Reading a nanobody interface one trial at a time

The starting design is a 114-residue nanobody modelled against dynein light chain roadblock-type 2 from Sciaridae. Every structure and binding outcome described here is computed, and none is measured.

The target sequence: MANKTIREQREYIEECIRLIMQKKDVSDALVIDLNGYPMKSTMSDELTLRHIGLYGQVIDKARFMLTQLDPNDEITFMRIRSKNHEVIITPDDKCIFLVIQNPRSEDRL

The starting nanobody: QVQLVESGGGLVQVGGSLRLSCVVSGSNFASAFVGWYRQAPGKRREMVADILPDGTTYYAGSVKGRFTISRDNAKKTSYLQMNNVKPEDTGVYYCRLIRFGDYWGQGTQVTVSS

Predicted complex (target, then binder):
């Protein structure tokens, strides 16, 4: 029972990462379990841990902020766009997906 | 697996006091945002109090000065001290924990009687 679920979850996550990395302008992807450990990452170990630490705080604070405004709401995804990239954060049932995209490769400011 | 177990609910007289506890397992409690929420029959769930990892607290206006939220990181437990309770405080009280995930307990009933 538990072993089957773990194997199915791992296979699901690996397939999700494969599909995500095929999309245009995606440079990296990271899946974080709900205990804060990396489940799969396309980045180095050091970068993976930095992203978990920093974006984990962002996700937690964002959920807290929603509680202050509407405790009956929930985050379905977050998007943070900066000059050089875009980070998309999507909570799932048992993990968090974090996708890093570079803005379009054309000459844009 | 993260589990939140509330206790300490029950019947309390108007003007009385009650202390709720929430024991958390399976998480990094010290780094978590912890909150208490309540829901009266036929009403939406509302925030009562929050306590952040750094100890900062927030209270709903209706309970400020009467309720105190606290945390004991060694015991992975949050407390809600309810003083000078009013009939409006009646409802199911839920513990909430935010740390990567967003977790809720099953609730404990508080009933304020005259």
């Amino acid at each position: 029972m538990a072993n089957k679920t773990i194997r199915e979850q791992r296979e699901y996550i690996e397939e999700c990462i494969r599909l995500i990395m095929q999309k245009k302008d995606v440079s990296d992807a990271l899946v974080i379990d709900l205990n804060g450990y990396p489940m799969k990452s396309t980045m180095s170990d050091e970068l993976t841990l930095r992203h978990i630490g920093l974006y984990g705080q962002v996700i937690d604070k964002a959920r807290f902020m929603l509680t202050q405004l509407d405790p009956n709401d929930e985050i379905t995804f977050m998007r943070i766009r900066s000059k050089n990239h875009e980070v998309i954060i999507t909570p799932d049932d048992k993990c968090i997906f974090l996708v890093i995209q570079n803005p379009r490769s054309e000459d844009r400011l | 697996q993260v589990q939140l177990v509330e206790s300490g609910g029950g019947l309390v007289q108007v003007g009385g006091s009650l202390r709720l506890s929430c024991v958390v397992s399976g998480s990094n409690f010290a780094s978590a945002f912890v909150g208490w929420y309540r829901q009266a029959p036929g009403k939406r769930r509302e925030m009562v109090a929050d306590i952040l990892p750094d100890g900062t607290t927030y209270y709903a206006g209706s309970v400020k000065g009467r309720f105190t939220i606290s945390r004991d990181n060694a015991k992975k437990t949050s407390y809600l001290q309810m003083n000078n309770v009013k009939p409006e405080d009646t409802g199911v009280y839920y513990c909430r924990l935010i740390r990567f995930g967003d977790y809720w307990g099953q609730g404990t009933q508080v009933t304020v009687s005259s």

Residues are numbered sequentially along each chain, without a special antibody scheme. The nanobody sits against a helical stretch of the target, where its Phe33 (CDR1), Asp50, Leu52 and Tyr58 (CDR2), and Ile98 (CDR3) gather around the target's Phe64. Also in CDR3, Arg96 hydrogen-bonds to the target's Thr67, Arg99 forms a salt bridge with the target's Asp60, and Phe100 lies in a largely nonpolar pocket. Framework residues meet the target from Thr67 to Asn72.

All mutations are in the nanobody. Each trial is made from, and compared with, the baseline, meaning the best design so far.

What happens with arginine in place of Leu52, leucine in place of Gly101 and glutamate in place of Asp102? The combination is predicted to weaken binding greatly. In the baseline, Leu52 rests on the target's Phe64, Gly101 grazes its Leu34 and Arg63, and Asp102 leans on that same arginine. The variant has no reliable pose, so the loss cannot be traced to any one mutation.

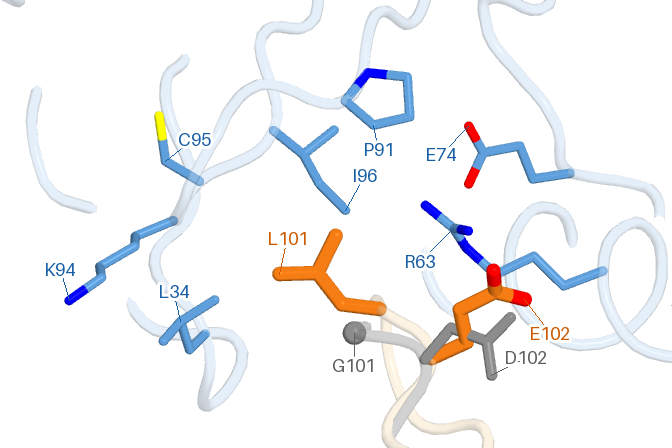
Leucine in place of Gly101 and glutamate in place of Asp102 near the target's Leu34 and Arg63, with old side chains in gray, new ones in orange and target residues in blue. In every panel, a dashed line is a polar contact in that particular model; the description keeps to bonds found in a majority of the models.

How does phenylalanine in place of Asp50 fare? It is expected to reduce affinity. Asp50 lies against the target's Phe64 and hydrogen-bonds to its Gln68, while the variant cannot be placed with confidence. A phenyl ring cannot make that bond and needs more room, either of which may explain the result.

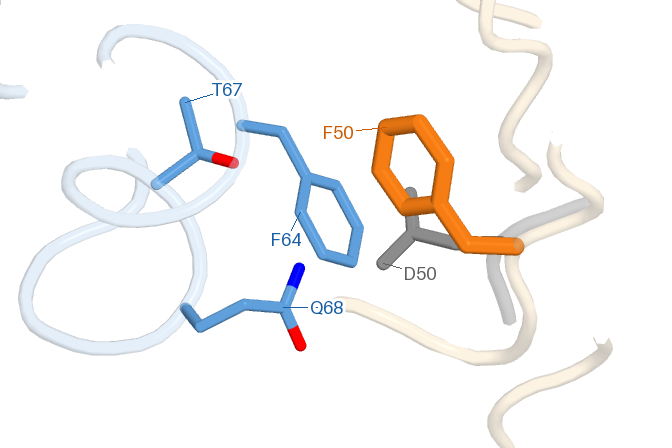
Phenylalanine in place of Asp50, with the target's Phe64, Thr67 and Gln68.

What about alanine in place of Gly26, in CDR1, and asparagine in place of Leu52? Predicted binding is about the same, and the baseline stays. Position 26 loses a faint contact with the target's Asn35, while Asn52 still meets the target's Phe64. CDR3 also sheds contacts at Phe100, Asp102 and Tyr103, apparently at little net cost.

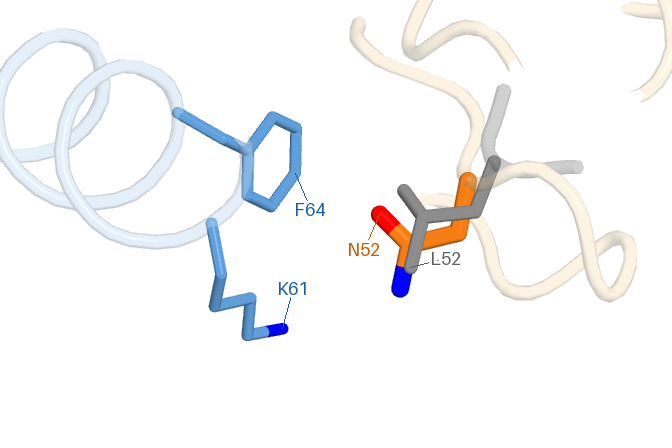
Asparagine in place of Leu52, beside the target's Lys61 and Phe64.

What follows from arginine in place of Asp50, asparagine in place of Arg96 and valine in place of Phe100? The predicted effect is strongly negative, and no dependable pose emerges. The original residues hydrogen-bond to the target's Gln68 and Thr67 and fill the pocket lined by its Leu34, Gly36, Gly56 and Ile96. Valine is probably too short for that pocket, but with all these sites changed together the blame cannot be divided.

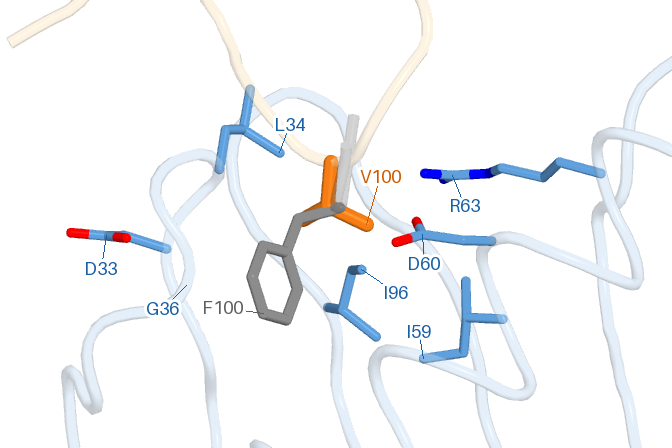
Valine in place of Phe100, among the target's Leu34, Gly36, Asp60 and Ile96.

How does the design respond to threonine in place of Phe33 and glutamine in place of Arg96? This pair is predicted to weaken binding. Phe33 spans the target's Asp60, Lys61 and Phe64, whereas the smaller threonine reaches only Phe64. Gln96 keeps a hydrogen bond to the target's Thr67 but no longer packs against it, and the framework's Tyr37 loses its own bond to that threonine. Reduced coverage of the helix is a plausible cause.

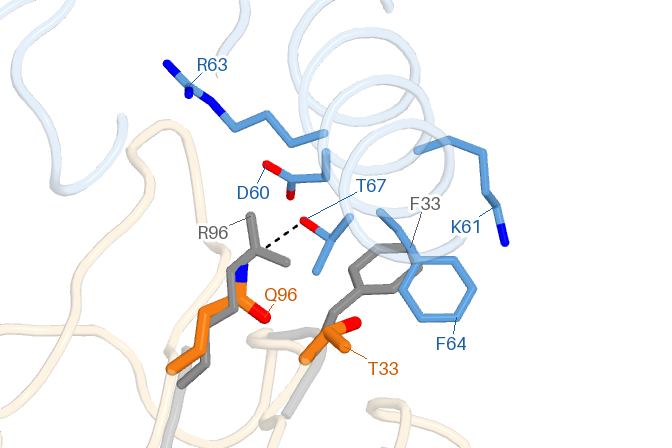
Threonine in place of Phe33 and glutamine in place of Arg96, with the target's Asp60, Lys61, Phe64 and Thr67.

What does leucine do in place of both Tyr58 and Tyr103? Expected affinity is essentially unchanged, so the baseline is kept. Leu58 takes over the contact with the target's Phe64, while Leu103, in CDR3, lets go of the target's Leu34. Neither ring appears indispensable here.

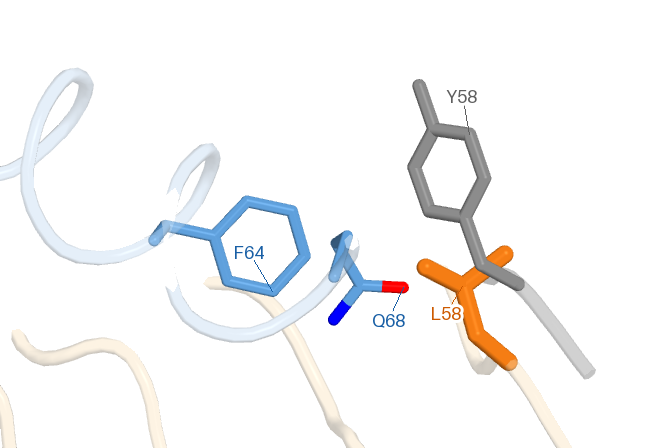
Leucine in place of Tyr58, near the target's Phe64 and Gln68.

What comes of tyrosine in place of Phe33, aspartate in place of Leu52 and isoleucine in place of Tyr58? Together they are predicted to strengthen binding, and all three enter the baseline. Tyr33 covers the target's Asp60, Lys61 and Phe64 as phenylalanine does, Ile58 stays on Phe64, and Asp52 has no stable target contact. A hydroxyl may suit the charged surroundings of position 33, but the contacts themselves do not explain the gain.

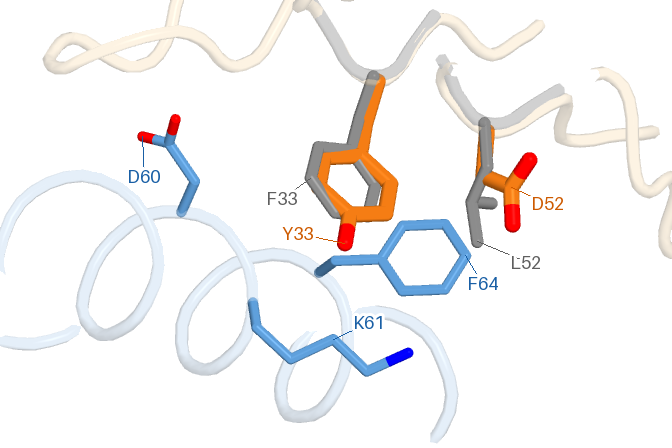
Tyrosine in place of Phe33 and aspartate in place of Leu52, with the target's Asp60, Lys61 and Phe64.

What if phenylalanine goes in place of Tyr33 and serine in place of Arg96? Affinity is expected to fall sharply, and the model finds no convincing pose. The starting design docks with Phe33, which casts suspicion on serine, probably too short to reproduce the packing and hydrogen bonding of Arg96 at the target's Thr67. The trial does not separate the two mutations, however.

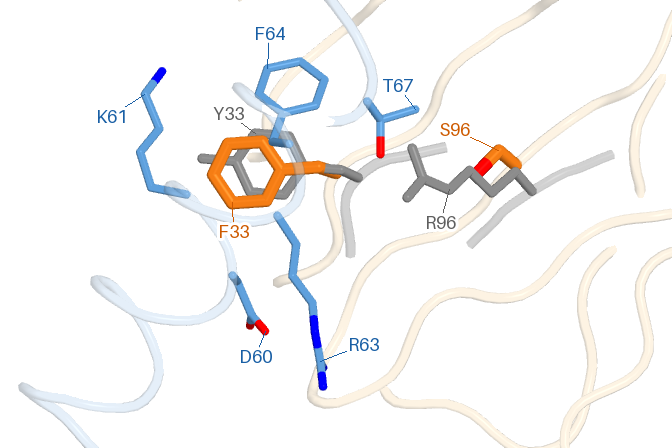
Phenylalanine in place of Tyr33 and serine in place of Arg96, with the target's Asp60, Phe64 and Thr67.

What is the effect of tyrosine in place of Ile58? This return to the original residue is expected to enhance affinity, and it is carried forward. Both side chains touch the target's Phe64. The flat ring may fit that aromatic neighbour better than branched isoleucine does, although leucine's earlier showing suggests that a ring is not required. The baseline now differs from the start only by Tyr33 and Asp52.

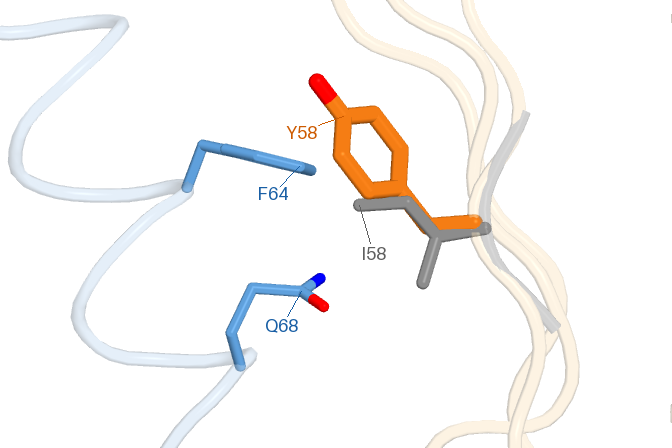
Tyrosine in place of Ile58, near the target's Phe64 and Gln68.

How do isoleucine in place of Tyr33 and leucine in place of Asp52 compare with the baseline? Their predicted effect is negative. Leu52 regains contact with the target's Phe64, but Ile33 holds only the target's Asp60 and Phe64, missing Lys61. Gly101 also loses a backbone hydrogen bond that it makes to the target's Arg63 in the baseline. The result fits a preference for a broad ring at 33, though either mutation could contribute.

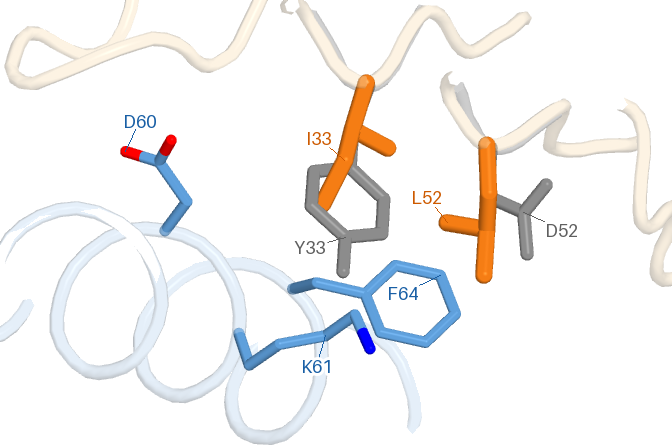
Isoleucine in place of Tyr33 and leucine in place of Asp52, with the target's Asp60, Lys61 and Phe64.

What happens with proline in place of Tyr33 and glycine in place of Arg99? Binding is predicted to weaken drastically, with no trustworthy pose. Both original residues meet the target's Asp60, one by packing and the other through a salt bridge. Proline offers little reach and glycine has no side chain, and both could also reshape their loops.

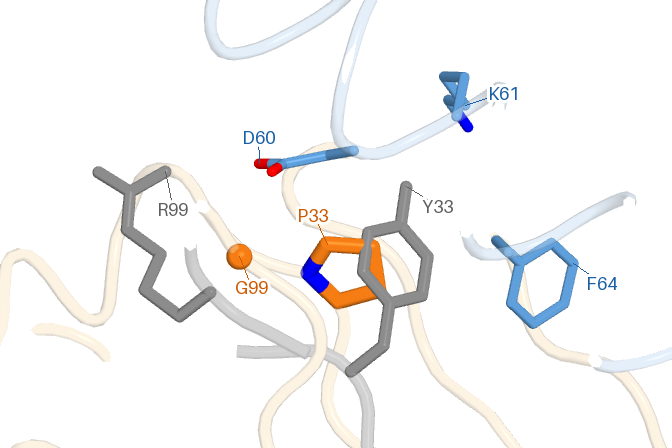
Proline in place of Tyr33 and glycine in place of Arg99, with the target's Asp60, Lys61 and Phe64.

And arginine in place of Phe100, with leucine in place of Tyr103? The pair is expected to reduce affinity. Arg100 hydrogen-bonds to the backbone of the target's Gly56 and forms a salt bridge with its Asp60, but gives up the target's Ile32, Leu34, Ile52 and Ile96. Meanwhile Arg99 trades its own salt bridge for a bond to the backbone of the target's Asn35. Leu103 loses only a glancing contact with the target's Leu34 and is tolerated in an earlier trial, so the likelier cause is that new polar bonds fail to repay the lost hydrophobic packing.

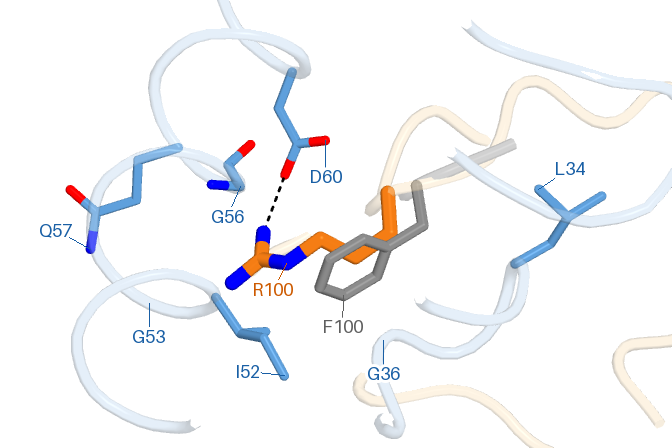
Arginine in place of Phe100, with the target's Leu34, Gly36, Gly56 and Asp60.

What results from glutamate in place of Asp50, isoleucine in place of Phe100 and glutamate in place of Gly101? A large loss of affinity is predicted, and the pose is too uncertain to read. In the baseline, these positions bond to the target's Gln68, fill the pocket and bond through the backbone to the target's Arg63. Keeping the charge at 50 and the hydrophobicity at 100 does not preserve their shapes, though Glu101 could equally be responsible.

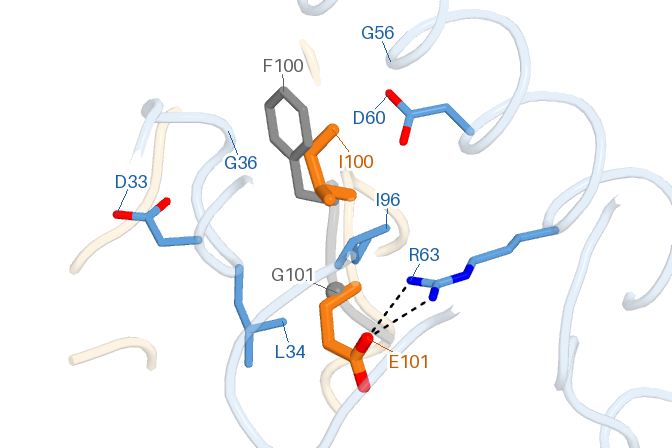
Isoleucine in place of Phe100 and glutamate in place of Gly101, with the target's Leu34, Arg63 and Ile96.

How does proline in place of Tyr33 fare alongside histidine in place of Arg99? The predicted effect is severely negative, and no credible pose is found. Histidine is shorter than arginine and mostly neutral, making it an unlikely substitute in the salt bridge to the target's Asp60. Since both trials at 99 also carry Pro33, neither shows what that bridge alone is worth.

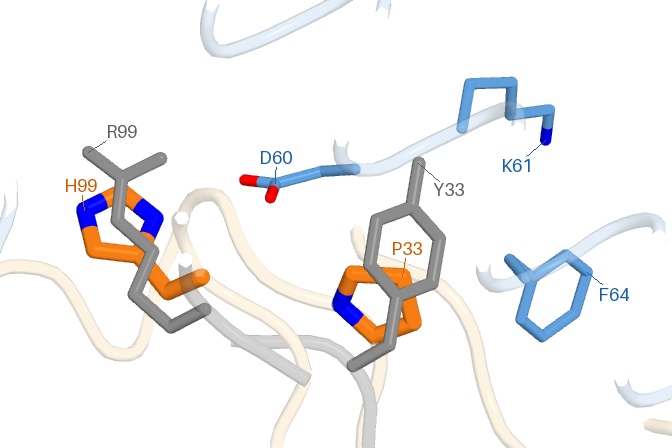
Proline in place of Tyr33 and histidine in place of Arg99, with the target's Asp60, Lys61 and Phe64.

What about glycine in place of Ser31, in CDR1, and asparagine in place of Asp52? These mutations are predicted to weaken binding. Neither original residue has a lasting target contact, nor does Gly31, and Asn52 only brushes the target's Lys61 and Phe64. The contacts leave the loss unexplained, though a looser CDR1 or the removal of a negative charge near that lysine could play a part.

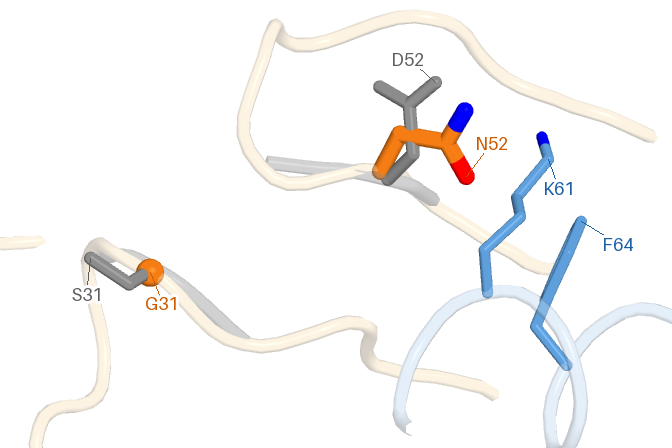
Glycine in place of Ser31 and asparagine in place of Asp52, with the target's Lys61 and Phe64.

What do isoleucine in place of Gly101 and serine in place of Asp102 bring? They are expected to enhance affinity, and both join the baseline. Position 101 exchanges its backbone bond to the target's Arg63 for packing against the target's Leu34, while Ser102 only skims the target's Arg63 and Glu74. Phe100 loses touch with the target's Ile32 and Ile52, but the framework's Tyr37 and Met47 gain contacts with its Gln68. Hydrophobic packing at 101 may help, as may removing an acid near Glu74. Neither is tested alone, and the first trial shows that a hydrophobic residue at 101 is no guarantee.

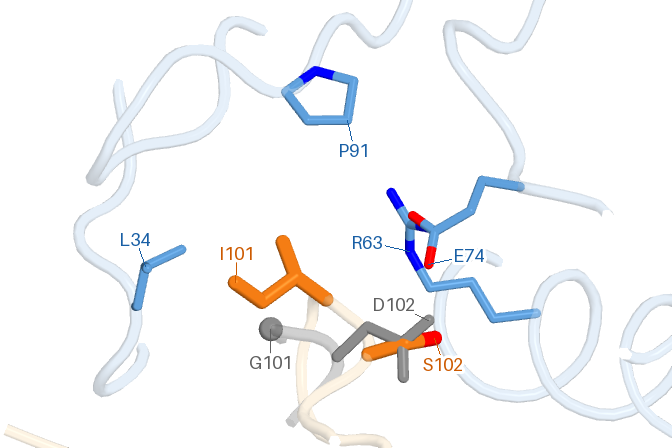
Isoleucine in place of Gly101 and serine in place of Asp102, with the target's Leu34, Arg63 and Glu74.

What follows from isoleucine in place of Tyr33, glutamine in place of Ile98 and tryptophan in place of Tyr103? Predicted binding weakens greatly, and the variant has no well-defined pose. Ile98 normally nestles against the target's Asp60, Arg63 and Phe64, next to the patch covered by Tyr33, while Tyr103 hardly reaches the target's Leu34. A polar residue at 98 and a smaller one at 33 may together undermine the central packing, though tryptophan cannot be ruled out.

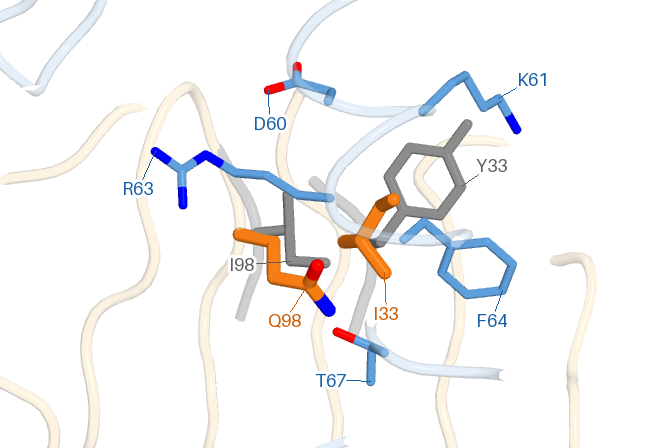
Glutamine in place of Ile98 and isoleucine in place of Tyr33, with the target's Asp60, Arg63 and Phe64.

What does lysine in place of Tyr33 do? It is expected to reduce affinity sharply, leaving no reliable pose. This time the cost belongs to position 33 alone. Lysine might seem a partner for the target's Asp60, but it brings positive charge close to the target's Lys61 and probably cannot cover the target's Phe64 as a ring does.

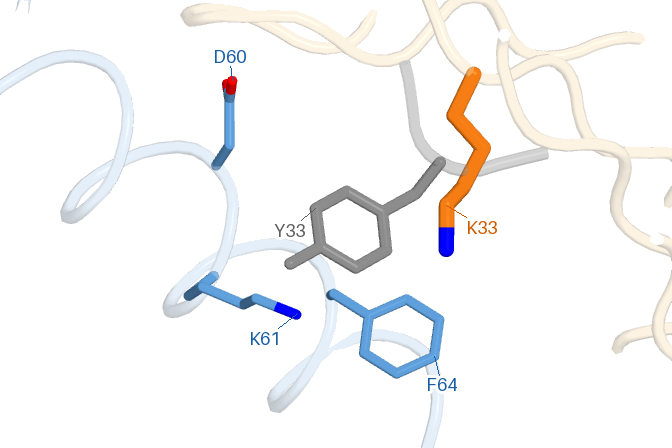
Lysine in place of Tyr33, with the target's Asp60, Lys61 and Phe64.

The best design overall carries tyrosine in place of Phe33, aspartate in place of Leu52, isoleucine in place of Gly101 and serine in place of Asp102. It is predicted to bind far more strongly than the start, and its interface is modelled with moderate confidence.

Its sequence: QVQLVESGGGLVQVGGSLRLSCVVSGSNFASAYVGWYRQAPGKRREMVADIDPDGTTYYAGSVKGRFTISRDNAKKTSYLQMNNVKPEDTGVYYCRLIRFISYWGQGTQVTVSS

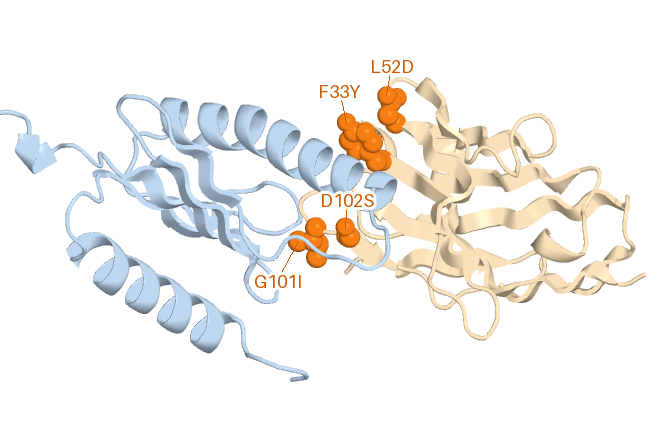
The whole final complex, with the target in pale blue, the nanobody in pale orange and the side chains that differ from the start as orange spheres.

What does this target want from a binder? The predictions favor broad coverage of its helical face around Phe64, using an aromatic residue at nanobody position 33, isoleucine at 98 and tyrosine over isoleucine at 58. The best design surrounds that packing with polar partners: Asp50 for the target's Gln68, Arg96 for its Thr67, Arg99 for its Asp60, and the framework's Tyr37, Arg44, Arg45 and Met47 along its stretch from Thr67 to Asn72. At the pocket beside the target's Leu34, the predictions favor phenylalanine at 100, followed by the pair Ile101 and Ser102. Asp52 belongs to the favored combination despite having no stable contact, and position 103 seems to matter little.

The clearest things to avoid, according to the predictions, are lysine at 33 and phenylalanine at 50, each tested alone. Evidence from combined mutations also argues against small or aliphatic residues at 33, shorter side chains at 96 and 99, a polar residue at 98, and replacing the ring at 100 with a smaller or charged side chain.